# A minibinder for the helical face of profilin

An arginine stands among leucines and a phenylalanine on a helix of profilin from Caenogastropoda, putting a positive charge beside a hydrophobic patch. A 65-residue minibinder is modelled against this site. Every structure here, and every gain or loss in binding, is a computational estimate rather than a measurement.

Target sequence: MEVSEKQSLLSAAPPLSKARSLAVKSTPAAARSTAPAVTWQDYVHVLLMESGNVARAAIHGTKDGQLLGCTEDLCLSQEQVANLVRGFEDCTHLRTEGVQVGSETFTLTRVTDHRIMVGRDACTGGGCVIYRCDSCLIAAVYEDGNHPGGCYTLVTRLGDFLVERGY

Starting binder: GADEVLAQYSDEQIARLYDLFAAEKRRELAAKGFPPDAIEKFRGSPDPLAEAQIYPEPFAAFILQ

Folding the sequences together gives this model.
């Protein structure tokens, strides 16, 4: 399949827009290369945000809640990370207090395989998908107009990759 | 937005366009330095119509270019 086949199927189109980098929030991996290397912020922006199905996202260390990468409008506190991590083993507190993700609180819908947590906000039509890797936690928030299944798939693809890589 | 762009095309056109998009996206990720096992998560599926719902904005941008 080639570029010329695409042109025969479609009208001419403008070039793809480039997303802004949040490299300033990169953690230790960014310090070790003389050429651009893929950072935690690149995983957030390129693999989650550029999809169009994730409104905001963050990745934190599970042990201490350390921020690894995030969009400018989402950062979890250390307490929020700890509460979410505990919720994968025992979700009792999350069922009563809600799933707190930055400034937003969602109703817990389910936890699957001690790895994937889904929350919903019926008032807004939005929700969250949270993936617990062994050493890091992915939190993604979608809004009304996003496809929740798309957000779920993106987060699980990234989480599975990170787990396979030992995170 | 992306819903309006995709609505202009038949299911068959979307499926073929998605195959082209996915191949280009995998090449772009490799050029940015993403590891092959991360890129493999963007493999095409037997159901490209379902896959097109996962990346609506970049897919719509690909169609418009």
């Amino acid at each position: 399949m080639e570029v010329s086949e695409k042109q025969s199927l479609l009208s001419a189109a403008p070039p793809l827009s480039k997303a802004r980098s949040l490299a300033v929030k990169s953690t230790p991996a960014a310090a070790r290369s003389t050429a651009p290397a893929v950072t935690w912020q690149d995983y957030v922006h390129v693999l989650l945000m550029e999809s169009g199905n994730v409104a905001r996202a963050a990745i934190h260390g599970t042990k201490d809640g350390q921020l690894l990468g995030c969009t400018e409008d989402l950062c979890l506190s250390q307490e929020q990370v700890a509460n979410l991590v505990r919720g994968f083993e025992d979700c009792t507190h999350l069922r009563t207090e809600g799933v707190q993700v930055g400034s937003e609180t969602f109703t817990l819908t389910r936890v699957t395989d001690h790895r994937i947590m889904v929350g919903r906000d019926a008032c807004t039509g939005g929700g969250c998908v949270i993936y617990r890797c062994d050493s890091c936690l992915i939190a993604a928030v979608y809004e009304d107009g996003n496809h929740p299944g798309g957000c779920y798939t993106l987060v699980t693809r990234l989480g599975d990759f990170l787990v396979e890589r030992g995170y | 937005g992306a819903d309006e762009v995709l609505a202009q095309y038949s299911d068959e056109q979307i499926a073929r366009l998605y195959d082209l998009f996915a191949a280009e996206k995998r090449r772009e990720l490799a050029a940015k330095g993403f590891p092959p096992d991360a890129i493999e998560k963007f493999r095409g599926s037997p159901d490209p119509l379902a896959e097109a719902q996962i990346y609506p904005e970049p897919f719509a941008a690909f169609i418009l270019q």

The arginine is target R157. Each design makes replacements in the incumbent, the best binder so far, and is compared with it.

## Binder helix 4 and its surroundings

Q: Binder Q53 hydrogen-bonds to target H147 and the backbone at target N53. Does Q53E retain, exceed or fall short of the incumbent's predicted binding?

A: It falls far short, with no reliable pose. Glutamate adds a charge and loses the amide's hydrogen-bond donor, though whether either causes the drop is unclear.

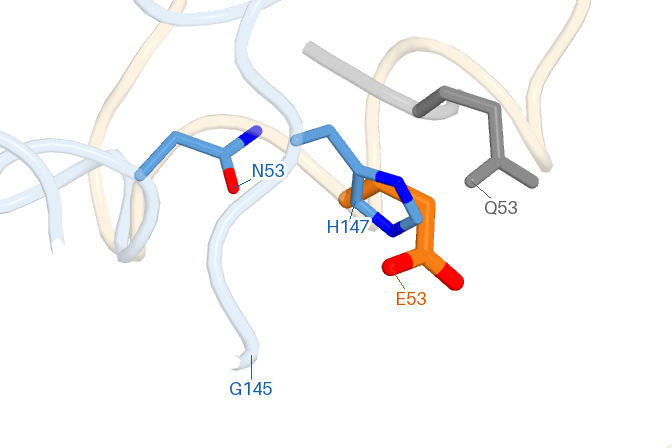
Q53E is laid onto the earlier pose near target N53, G145 and H147, with the old side chain gray, the new one orange and target residues blue. Here and below, any dashes link polar atoms that lie close in one sampled model; the text follows the consensus of the predictions, so the two can differ.

Q: Binder Y9, A61 and F62 make no lasting target contact. Is it correct to say that Y9F/A61L/F62T outperforms the incumbent?

A: No, it is predicted to do far worse, and its placement is uncertain. The contacts offer no explanation; the binder's own packing may be disturbed.

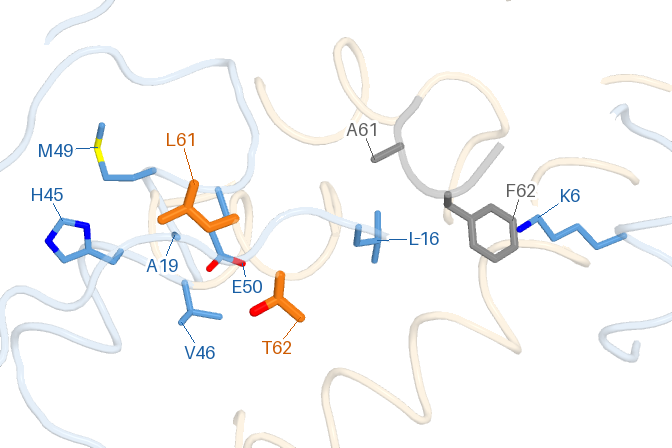
F62T and A61L are overlaid on the earlier pose near target H45, V46, M49 and E50.

## The binder's loop and helix 3

Q: How would binding shift with D19S/F34L/K41I? Binder D19 has no steady partner, F34 lies against target V38, D42, Y43, V46 and L47, and K41 meets target R157, F161 and E164.

A: It would likely weaken greatly, and no convincing pose emerges. Leucine offers less surface than the ring, and isoleucine cannot keep lysine's salt bridge to E164. Either could matter.

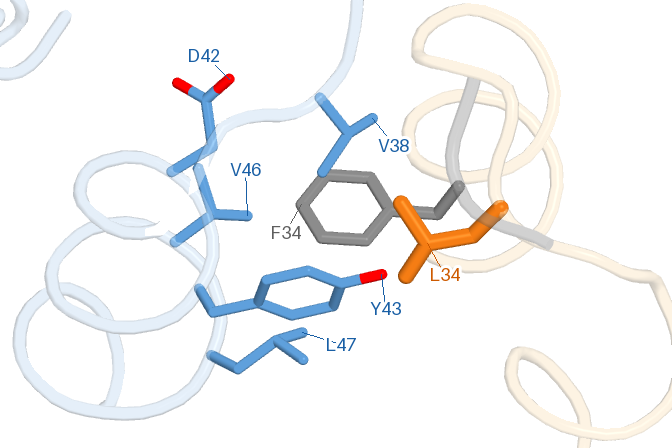
F34L is overlaid on the earlier pose among target V38, D42, Y43, V46 and L47.

Q: Binder Q8 has no regular partner, A38 touches target F161, and E57 rests on target G52. Is Q8R/A38V/E57V expected to keep, gain or lose binding?

A: It is likely to gain, and becomes the incumbent. Binder V38 reaches target L47 as well as F161, V57 stays on G52, and R8 remains uninvolved. Fuller hydrophobic packing at position 38 is a plausible, unisolated cause. Meanwhile binder P35 leaves F161, and K41 loses its E164 salt bridge and its backbone hydrogen bond with R157.

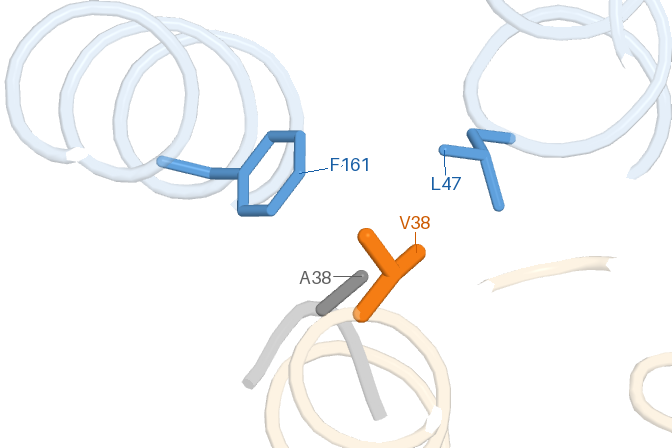
A38V is shown beside target L47 and F161.

## The charged and polar rim

Q: Binder K32 now forms a salt bridge with target E50, as binder E51 does with target R157. Binder I54 packs against target T153 and L154 and makes a backbone hydrogen bond with target N53. Would K32L/E51Y/I54V strengthen the grip?

A: No, the predicted grip is much weaker, without a dependable pose. Losing the charge pairs and shortening a packing side chain could each contribute.

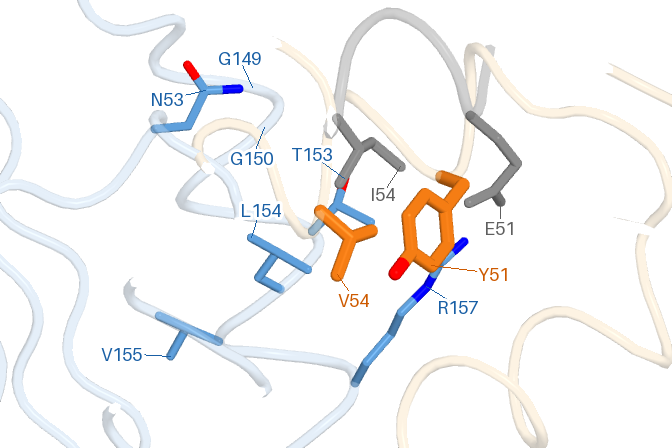
I54V and E51Y are overlaid on the earlier pose near target N53, T153, L154 and R157.

Q: Binder L29 grazes target V46, A31 has no stable contact, and K32 pairs with target E50. Does L29F/A31G/K32Y match, exceed or fall short of the incumbent?

A: Its computed binding falls far short, and the pose is unsettled. Tyrosine cannot supply the salt bridge, glycine may loosen helix 2, and phenylalanine may crowd the interface; their effects are not separated.

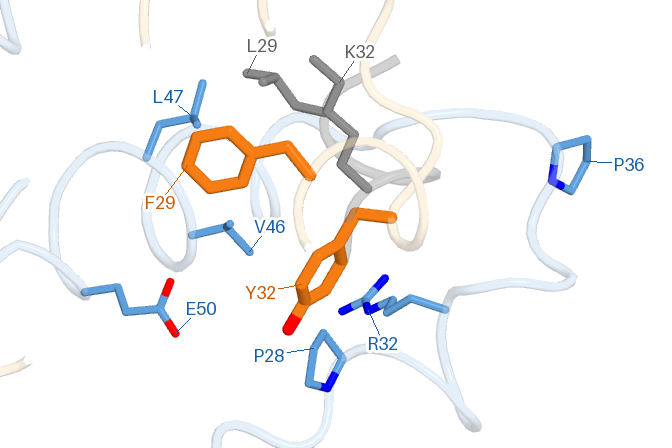
K32Y and L29F are shown near target V46, L47 and E50.

Q: Binder P35 brushes target R165, Q53 keeps its backbone hydrogen bond with target N53, and V57 sits on target G52. Is it correct that P35W/Q53N/V57T outperforms the incumbent?

A: No, it is predicted to underperform badly, with no trustworthy placement. One possibility is that exchanging rigid proline for bulky tryptophan distorts the loop carrying binder F34.

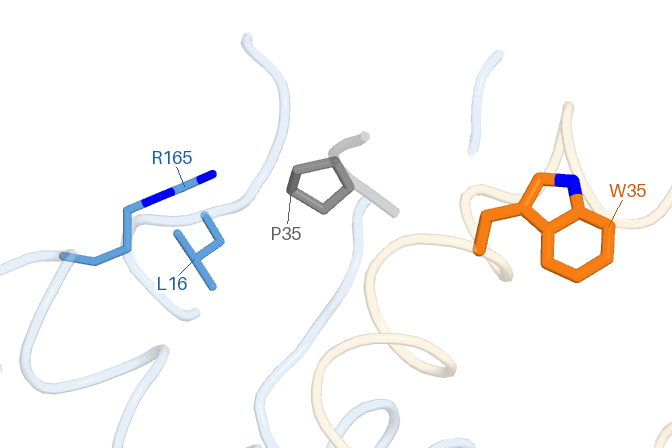
P35W is overlaid on the earlier pose near target L16 and R165.

Q: How would binding shift with A23E/Q53E/P56K? Binder A23 makes no steady contact, while Q53 hydrogen-bonds to target N53 and P56 packs against it.

A: It would probably strengthen, and this design takes over as incumbent. The pose moves: binder E53 only skims target N53 and H147, and E23 and K56 find no lasting partner. These contacts do not explain the gain. Q53E fared poorly alone in the starting binder, so its effect appears to depend on the surrounding sequence.

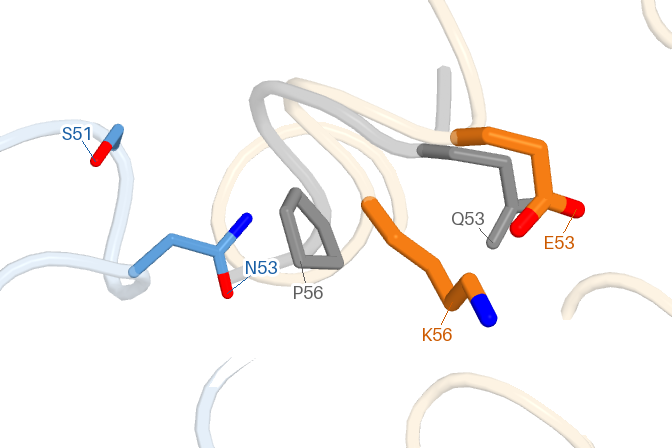
Q53E and P56K are shown near target S51 and N53.

## Around target L47, R157 and F161

Q: Binder L29 lightly touches target V46 and L47, binder V38 packs against target L47 and F161, and E53 skims target N53 and H147. Is L29M/V38A/E53L expected to keep, gain or lose binding?

A: It is likely to lose a great deal, and has no clear pose. Returning to alanine may undo useful packing, consistent with the earlier gain, but position 38 again changes in company.

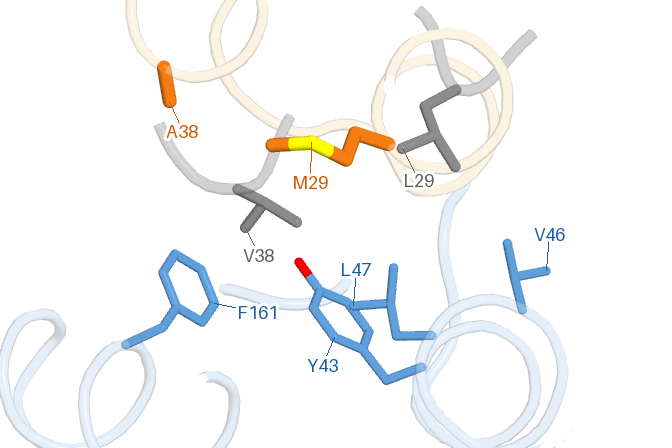
V38A and L29M are overlaid on the earlier pose near target Y43, V46, L47 and F161.

Q: Binder E51 forms a salt bridge with target R157. Would E51R tighten the grip?

A: No, the modelled grip weakens sharply, leaving no reliable pose. Arginine puts a positive charge opposite another. Together with the earlier design containing E51Y, this suggests that R157 needs its acidic partner.

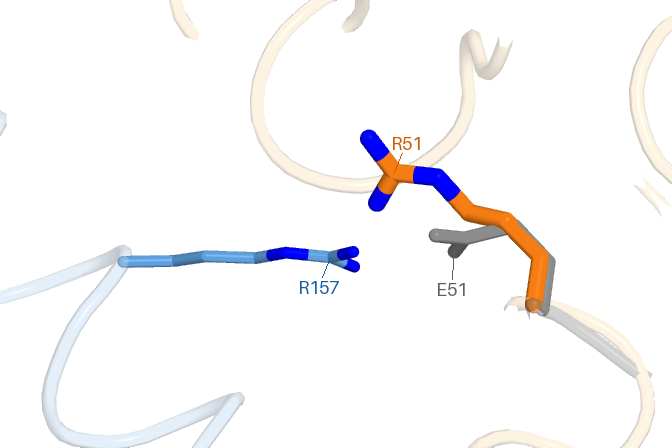
E51R is overlaid on the earlier pose beside target R157.

Q: Binder F34 covers the patch around target Y43, D37 touches target F161 and pairs with R165, and Y55 lies on target S51 and L154. Does F34H/D37E/Y55R retain, exceed or fall short of the incumbent's binding?

A: It is predicted to fall far short, with no settled placement. Histidine and arginine probably suit these largely hydrophobic surfaces less well than the rings they replace, though no replacement can be singled out.

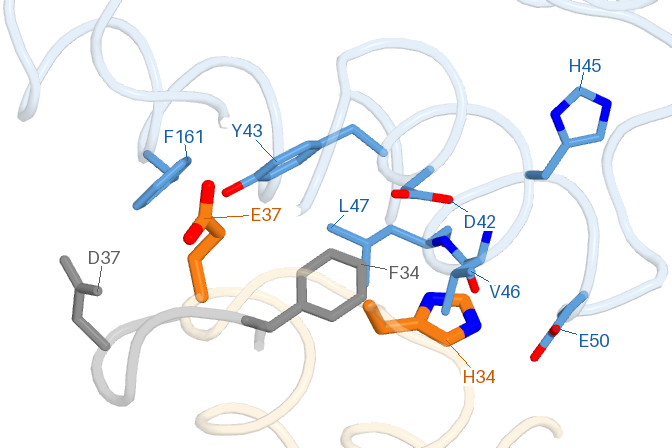
F34H and D37E are overlaid on the earlier pose near target D42, Y43, V46, L47 and F161.

Q: Binder D37 meets target F161 and R165, K41 lies against target R157 and F161, and F42 nestles among target L47, L154, R157 and L158. Is it correct that D37E/K41H/F42W outperforms the incumbent?

A: No, its predicted binding is far poorer. Binder E37 keeps the R165 salt bridge, and K25 gains one with target E50. However, H41 holds only R157, and W42 has no steady contact. The vacated pocket is a likely cause.

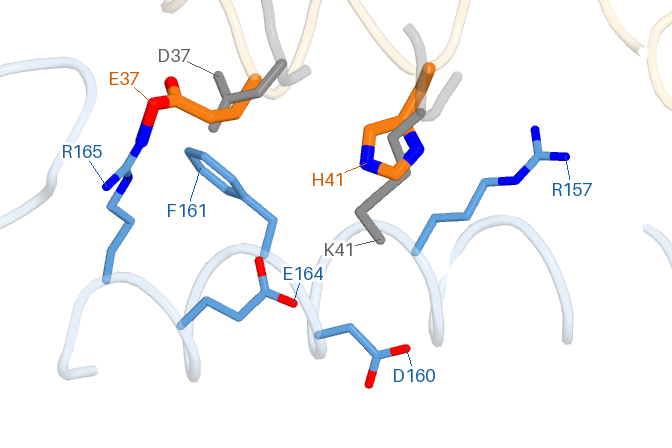
D37E and K41H are shown with target R157, D160, F161, E164 and R165.

Q: How would binding shift with F42W alone, replacing the ring that sits among target L47, L154, R157 and L158?

A: It would likely weaken greatly. The pose shifts, binder W42 merely grazes L47, and K41 comes off R157 and F161. Binder L20 now meets target E2 and K6, while binder E23 approaches the like charge of E2. Tryptophan seems too large for the pocket, which could also account for the preceding loss.

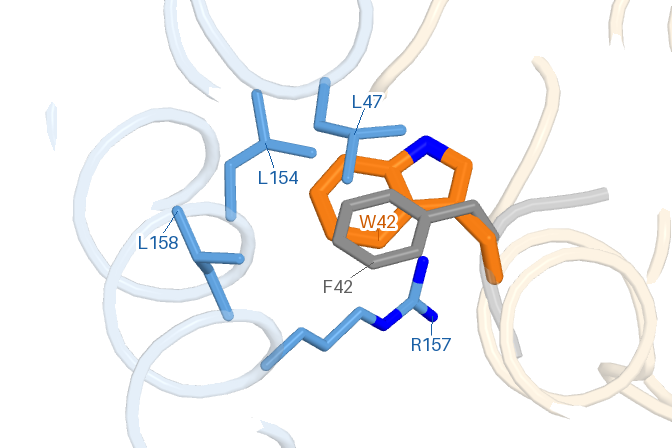
F42W is shown with target L47, L154, R157 and L158, with the old binder laid onto the new pose.

## The target's Y43 patch and binder helix 3

Q: Binder F34 rests on target V38, D42, Y43, V46 and L47, E51 pairs with target R157, and P58 touches target S51. Is F34Y/E51Y/P58N expected to keep, gain or lose binding?

A: It is likely to lose heavily, and no credible pose appears. The added hydroxyl at position 34 may fit poorly, but the R157 salt bridge is also removed, so tyrosine there is not judged alone.

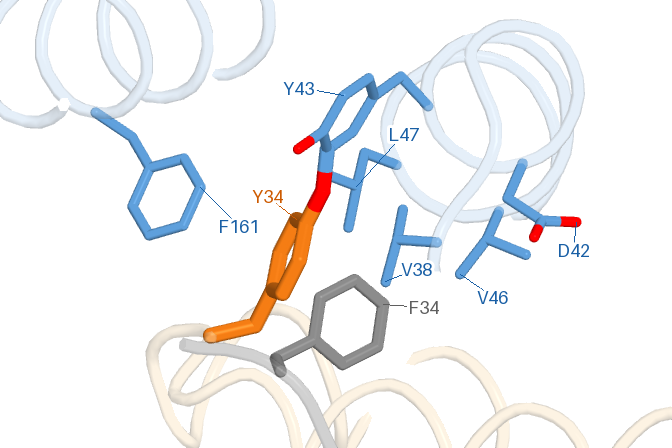
F34Y is shown among target V38, D42, Y43, V46, L47 and F161.

Q: Would F34V alone strengthen the grip on that same patch, from target V38 to L47?

A: No, the computed grip is far weaker, and the pose is uncertain. Valine is hydrophobic but probably too short to span the patch. The designs with leucine, histidine and tyrosine also fit a preference for a broad, nonpolar ring, although each carries other replacements.

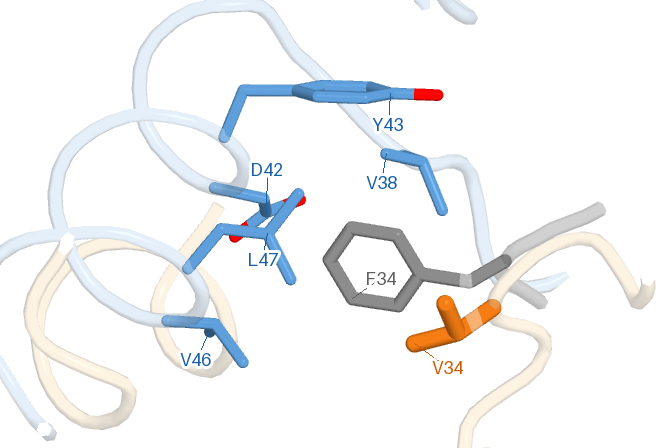
F34V is overlaid on the earlier pose among target V38, D42, Y43, V46 and L47.

Q: Binder R43, in helix 3, has no persistent target contact. Does R43Y retain, exceed or fall short of the incumbent's predicted binding?

A: It exceeds it and becomes the incumbent. Binder Y43 also stays off the target. Elsewhere, binder K25 pairs with target E50, L29 packs against target L47, and K41 regains its backbone hydrogen bond with R157, while binder V38 leaves L47. The benefit seems indirect, perhaps through the seating of helix 3.

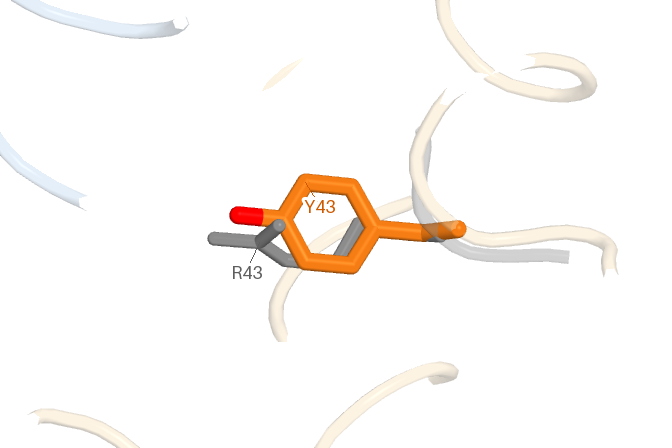
R43Y is shown with no target residue near enough to draw.

## The whole interface

The best design carries Q8R/A23E/A38V/R43Y/Q53E/P56K/E57V. It is predicted to bind far better than the start, with a confidently modelled interface.

Final binder: GADEVLARYSDEQIARLYDLFAEEKRRELAAKGFPPDVIEKFYGSPDPLAEAEIYKVPFAAFILQ

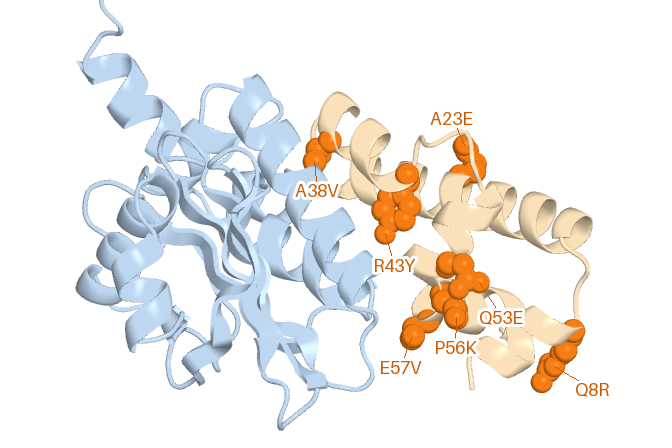
The final complex shows the target in pale blue, the binder in pale orange and the changed side chains as orange spheres.

The predictions favor phenylalanine at binder position 34, spanning the patch around target Y43, V46 and L47, and at position 42, among target L47, L154, R157 and L158. They also favor an acid at position 51 facing target R157. Single replacements support each of these choices.

Less directly, they favor valine at binder position 38, finally against target Y43 and F161, and keeping binder I54 and Y55 over target L154. At the rim, binder K25, D37 and K41 complement target E50, R165 and E164. Tyrosine is preferred to arginine at binder position 43, despite lying off the interface.

The predictions argue against shrinking the ring at binder position 34, enlarging the one at 42, or putting a positive charge at 51.